# Minibinder variants against a universal stress protein from Bacilli

Target sequence: MVETYKNIVVAVDFSEKAKIAFERGIHLAKLTGAQLHLVCVIDTHSFGSVEAYDLKYAKELKEKAIVQLEQYKNKAAQAGIENVQLVVEEGSPKVILTSLTEADLIIVGATGLNRAERFLLGSVSENVVRSSTCDVLVVR

Starting binder: MEEEILEIAGEPVRAREVKLPGGYHAIYESDYFLYVVKDPEAGDSFAEDEFTRRLLAYLVERLRNQ

Predicted starting complex, target first:
């Protein structure tokens, strides 16, 4: 019962841990032949929790995300991974990342650890571990 | 249920089974990664699956070469 991944999702928030998660995603896609999906969630609720949110700011964030994801896709192509899908969504990272029904592996970076609990990660990565229906890899 | 220490490519990897939403899952942990396998096959020992063992070896090897 060897399982082989077909759709690998990398959650990209452009942090240093996300860069490592992306590098792991490239290598695992090579190892398995999986399609790589680079998913960036624009967290509109987090940015506007205490101030008015406008369409111009959201548009600027999306444009920046697209440019950065294209750079990641170019790096993946240089490493031999041509089958890469880019996804930019607005909303809650927790909801969106656990709603990806075609994924069979989700790779996320840890954004921080709560010292009180060994498996308590950043809030997004913790939710993905707890609530995802597919395998999860957290890069520390 | 029990925590087990596996030797993967010369490094310790902690393995355990936990209950999460969706059933029982195997968790493999080191200082550098946490890998969760959802609903592993019943009756298997930790890392007896060839694919899982190969993946763990890859993760350990990449961490040593950083």
């Amino acid at each position: 019962m060897v399982e082989t991944y077909k759709n690998i999702v990398v959650a990209v928030d452009f942090s240093e841990k996300a860069k490592i998660a992306f590098e792991r995603g490239i290598h695992l896609a090579k190892l398995t032949g999986a399609q790589l999906h680079l998913v960036c969630v624009i967290d509109t609720h987090s940015f506007g929790s205490v101030e008015a949110y406008d369409l111009k700011y959201a548009k600027e964030l999306k444009e920046k995300a697209i440019v950065q994801l294209e750079q990641y896709k170019n790096k993946a192509a240089q490493a031999g991974i041509e089958n890469v899908q880019l996804v930019v969504e607005e909303g809650s990272p927790k909801v969106i990342l656990t709603s990806l029904t075609e994924a069979d592996l989700i790779i996320v970076g840890a954004t921080g650890l709560n010292r009180a609990e060994r498996f308590l990660l950043g809030s997004v990565s913790e939710n993905v571990v707890r609530s995802s229906t597919c395998d999860v890899l957290v890069v520390r | 249920m029990e925590e087990e220490i596996l030797e993967i490519a010369g490094e310790p990897v902690r393995a355990r089974e936990v209950k999460l939403p969706g059933g029982y899952h195997a968790i493999y942990e080191s200082d550098y990664f946490l890998y969760v396998v959802k609903d592993p096959e019943a009756g298997d020992s930790f890392a007896e699956d060839e694919f899982t063992r190969r993946l763990l070896a890859y993760l350990v090897e990449r961490l040593r070469n950083q």

All structures and binding outcomes here were computed, and none was tested by experiment.

## R14->D and F51->Y

Binder R14 had no steady target contact, while F51, on the binder's helix, lay against target E3, Y5 and T32. Substituting both brought a large predicted loss against the starting design. The variant had no reliable pose, so contacts could not show which substitution was responsible.

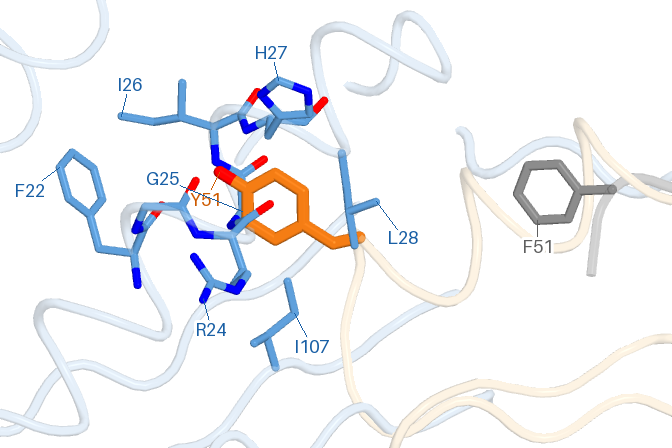
F51->Y overlaid on the earlier pose near target R24, H27 and L28, with the old side chain gray, the new one orange and target residues blue. Dashes in these pictures mark polar contacts in a single prediction; the text goes by what most predictions agree on, which may be fewer bonds.

## D49->A and E50->R

Neither of these acidic binder residues touched the target consistently. The variant was a poorer predicted binder. A49 and R50 made no steady contact either, and although binder V37 now met target D135, the contacts did not explain the decline.

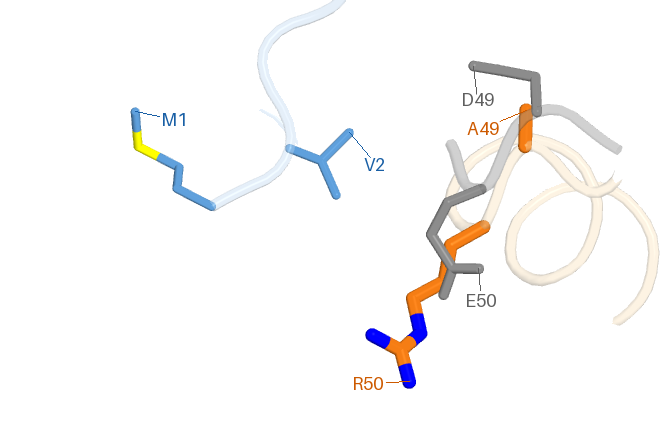
D49->A and E50->R beside target M1 and V2.

## R14->G and L59->D

Binder R14 lacked a steady partner, whereas L59 rested on target L137. The pair was predicted to impair binding severely, leaving no dependable pose. A carboxylate against leucine was a likely cause, though glycine may also have weakened the binder's second strand.

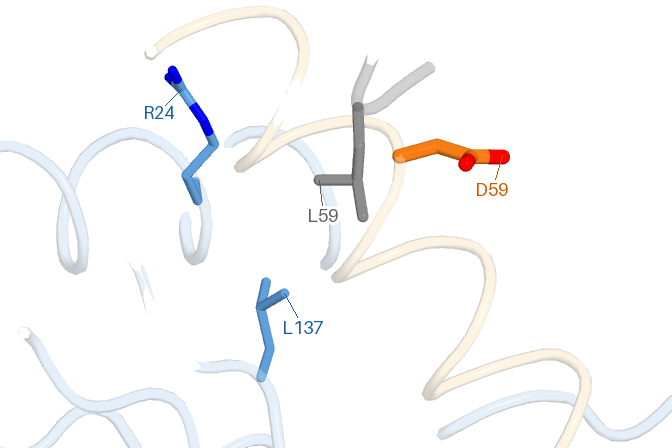
L59->D overlaid on the earlier pose, with target R24 and L137.

## L20->Y and D49->N

Binder loop residue L20 grazed target V129 and R130, and D49 had no regular contact. Predicted binding was about unchanged, so the start remained the incumbent. Y20 lost the light contacts and N49 only brushed target M1, suggesting that both positions were peripheral.

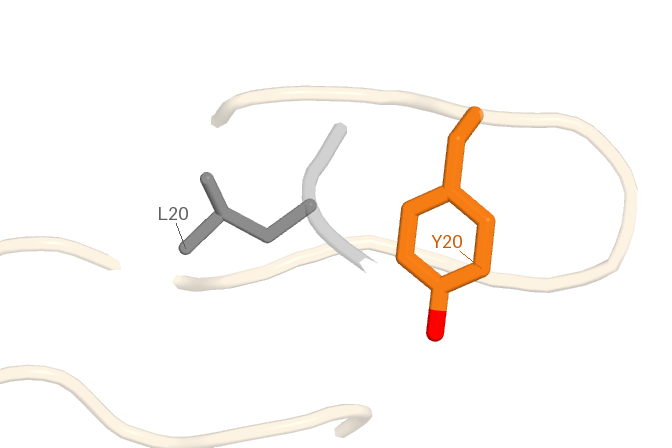
L20->Y with the old binder overlaid on the new pose and no target residue close enough to draw.

## Y32->M and D49->F

Binder Y32 shared a backbone hydrogen bond with target R140, while D49 had no steady partner. The variant underperformed badly in silico and could not be placed with confidence. A backbone bond does not require tyrosine, so the earlier contacts offered no clear explanation.

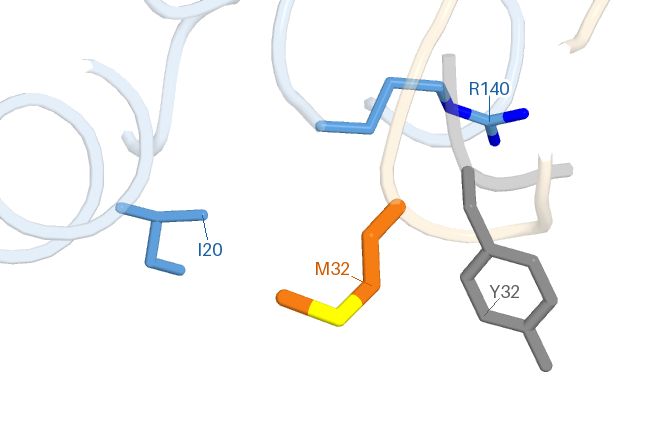
Y32->M near target I20 and R140.

## R16->Y and K38->N

Binder R16 had no steady contact. K38 hydrogen-bonded to the backbone of target V129 and S132, lay against C134 and bonded through its own backbone to D135. The substitutions were predicted to be tolerated, without gain, and were not kept. Y16 found no partner, while N38 retained target C134 and D135 and bonded to the T133 backbone. These contacts, with a new backbone bond from binder G22 to target R130, may have compensated for the lysine.

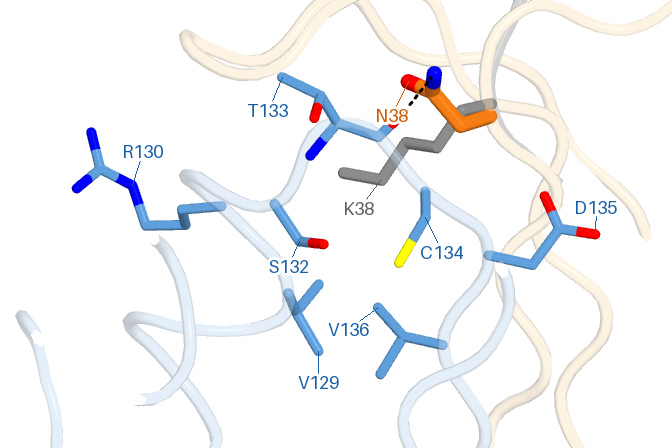
K38->N among target V129, S132, T133, C134 and D135.

## E29->K and Q66->N

Binder E29 formed a salt bridge with target R140, and Q66 lightly touched target I20 and R24. The result was a large predicted loss, with no trustworthy pose. Lysine facing arginine plausibly turned attraction into repulsion, although that substitution was not tested alone.

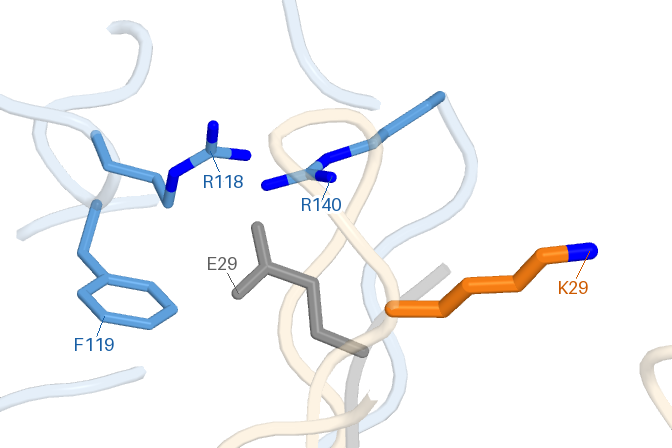
E29->K overlaid on the earlier pose, with target R118, F119 and R140.

## S30->T and R62->A

Binder S30 bonded through its backbone to target R140, and R62 sat close to the likewise positive target R24. The pair was predicted to improve binding and became the incumbent. T30 just reached target F119, and A62 target H27. Binder E29 left target R140 for the F119 backbone, while binder E3 gained a salt bridge to target R118. Relief of repulsion near R24 was a plausible reason, but the effect of T30 could not be separated.

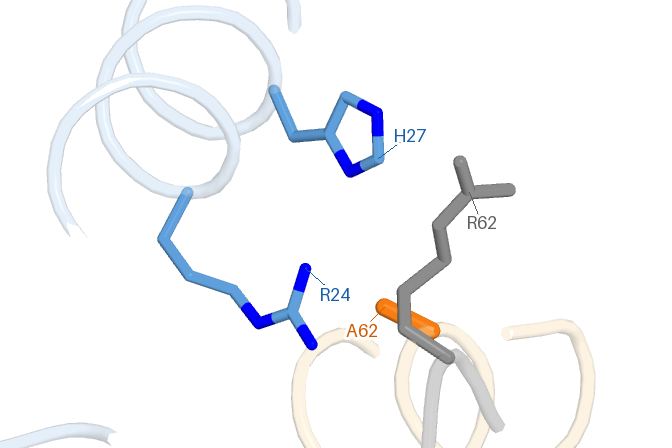
R62->A beside target R24 and H27.

## L55->E and Q66->Y

In the new incumbent, binder L55 leaned on target Y5, and Q66 hydrogen-bonded to target R24. Replacing them was predicted to be very damaging. The pose shifted, and neither new residue held a contact. Charge on the helix's nonpolar face and loss of the glutamine's bond could both have contributed.

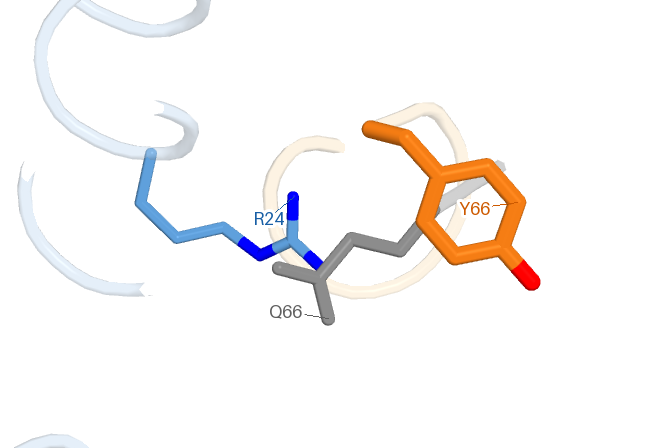
Q66->Y near target R24, with the old binder overlaid on the new pose.

## R14->E

Binder R14 now bonded to the backbone of target E117 and lay near the positive R118. Reversing its charge was neutral in silico, and the incumbent stayed. E14 made no steady contact, and binder E3 and E29 lost their salt bridges to target R118, perhaps offsetting any relief of repulsion.

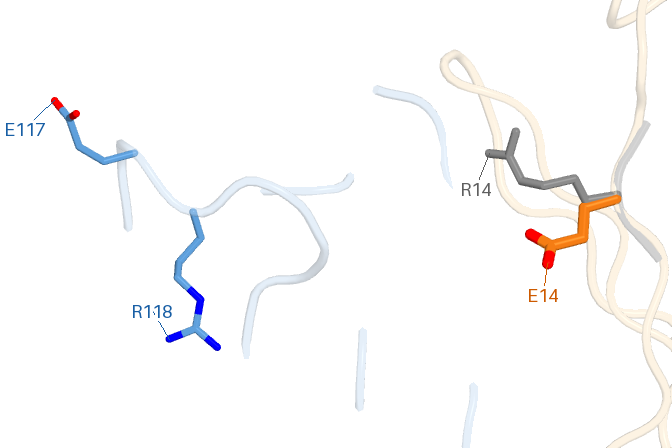
R14->E beside target E117 and R118.

## F33->L and V37->A

On the binder's fourth strand, F33 lay against target L137 and V37 skimmed target D135. Shrinking both was predicted to impair binding. L33 only grazed target L137, V138 and R140, while A37 kept its faint contact. Reduced nonpolar cover over L137 seemed the likelier cause, though alanine also suits strands less than valine does.

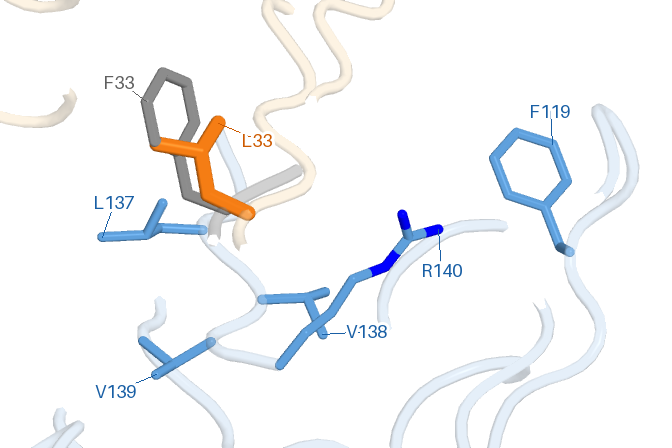
F33->L with target F119, L137, V138 and R140.

## D31->Y and F33->Y

Binder D31 sat near the acidic target E117 and made a backbone bond to target R140, while F33 covered target L137. The variant underperformed in silico. Y31 lay against target R118, and Y33 still reached L137. A hydroxyl beside that nonpolar patch may have been costly, but so may the rearranged contacts around position 31.

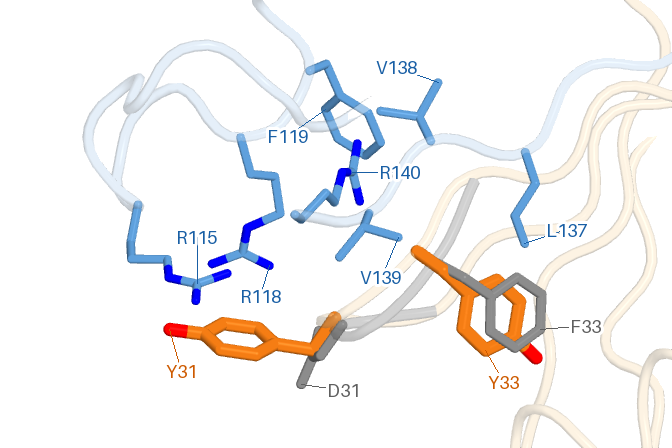
D31->Y and F33->Y near target R118, F119, L137 and R140.

## R16->W

Binder R16 placed its positive charge near target R118. Tryptophan left predicted binding much the same and was not retained. W16 found no steady partner, and binder E29 switched its salt bridge from target R118 to R140, suggesting that the two arrangements were comparable.

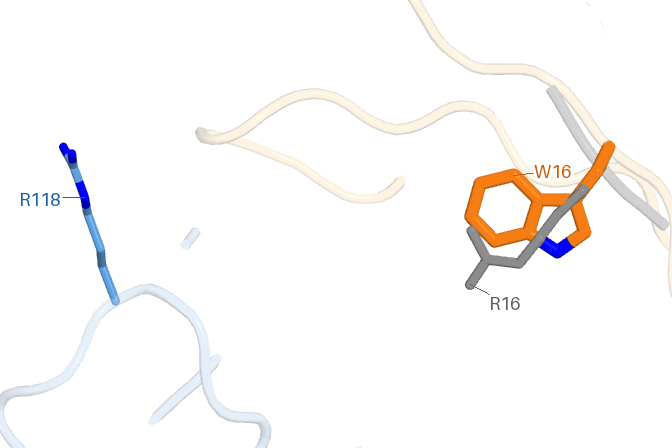
R16->W beside target R118.

## R14->L

This substitution again removed the binder arginine next to target E117 and R118. The variant was level with the incumbent in silico and was set aside. L14 made no lasting contact. Since glutamate had behaved similarly, position 14 probably contributed little overall.

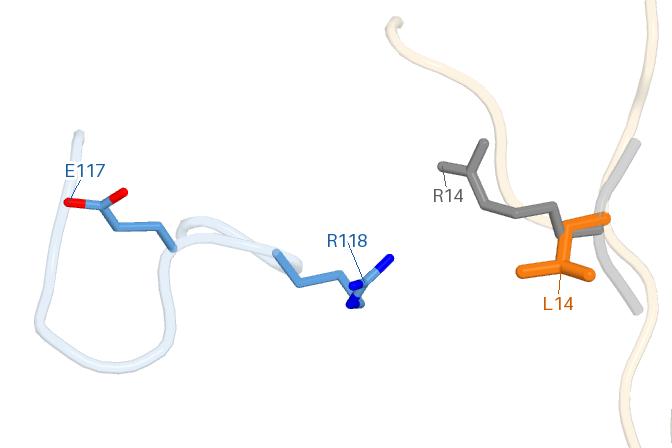
R14->L beside target E117 and R118.

## L55->V

Binder L55 rested against target Y5. Valine was predicted to be advantageous and joined T30 and A62 in the incumbent. V55 touched target Y5 and L28 only lightly, but binder P21 regained target R130, and binder E29 its salt bridge to target R140. A smaller, still nonpolar side chain may have let the binder seat better, which would also fit the poor showing of the variant carrying E55.

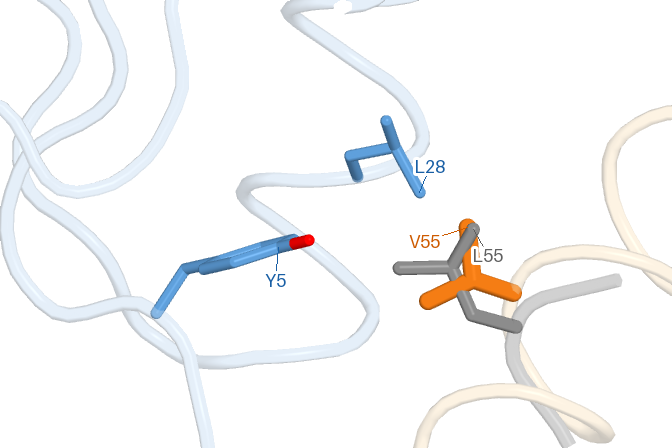
L55->V with target Y5 and L28.

## F51->Y

Binder F51 contacted target E3, T4, Y5 and T32. Tyrosine, this time alone, produced a predicted loss. Y51 merely brushed target M1, and binder E29 lost its salt bridge to target R140. The site apparently had no room or suitable partner for the added hydroxyl, which may also have hurt the first variant.

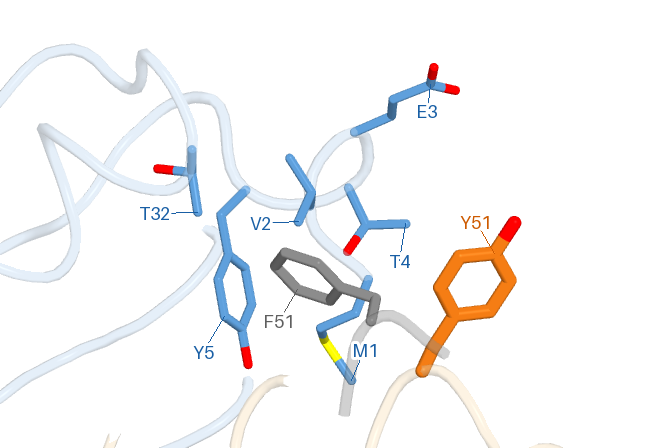
F51->Y among target M1, E3, T4, Y5 and T32.

## Y32->M and K38->R

Binder Y32 paired with the backbone of target R140, and K38 engaged target V129, S132, C134 and D135. Predicted binding hardly moved, and the incumbent stood. M32 and R38 kept the backbone bonds to target R140 and D135, although the lysine's other contacts disappeared. The main chain thus seemed to matter most at both positions, and the earlier loss with M32 may have reflected F49 or the different background.

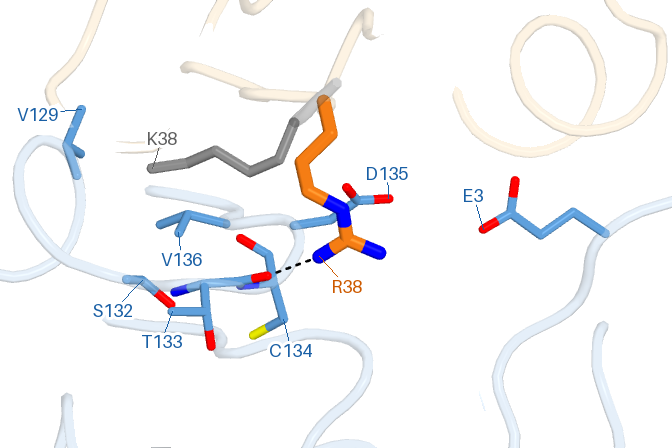
K38->R among target V129, S132, C134 and D135.

## F51->L and L63->A

Binder F51 lay against target E3, T4, Y5 and T32, while L63 scarcely reached target R24. The variant outperformed the incumbent in silico and replaced it. L51 held target T4 and Y5, and A63 remained marginal. Binder V55 settled onto target L28, Y58 onto target R24 and V37 onto target D135. Smaller nonpolar side chains may have improved the helix's fit, though neither substitution was isolated.

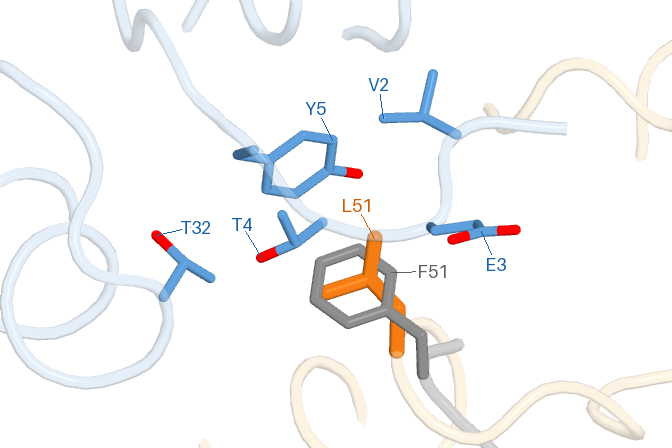
F51->L among target E3, T4, Y5 and T32.

## S30->T, F51->L, L55->V, R62->A and L63->A together

The best design carried these five substitutions and was a far better predicted binder than the start, with a confidently modelled interface.

Final binder: MEEEILEIAGEPVRAREVKLPGGYHAIYETDYFLYVVKDPEAGDSFAEDELTRRVLAYLVEAARNQ

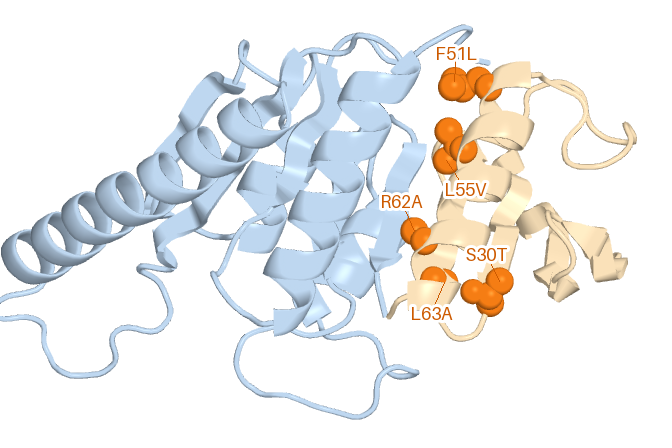
The final complex, with the target pale blue, the binder pale orange and side chains that differ from the start as orange spheres.

The predictions favored a binder strand running along target D135 to R140, held by backbone hydrogen bonds from binder positions 30, 32, 34, 36 and 38. Side chains at 32 and 38 could vary. Phenylalanine was preferred at 33, where it covered target L137 together with binder Y35 and L59, and an acidic residue at 29 suited target R140.

On the binder's helix, the predictions favored modest nonpolar residues at 51 and 55, facing target Y5 and L28, and alanine at 62 and 63, near target R24. Binder Y58, never varied, lay across target R24, H27 and L28, while Q66 supplied hydrogen bonds to target R24 and R140. Binder positions 14, 16 and 20 offered no predicted gain.

The predictions argued against tyrosine at binder position 51. On the less direct evidence of paired substitutions, they also disfavored acidic residues at 55 or 59, lysine at 29, and leucine or tyrosine at 33.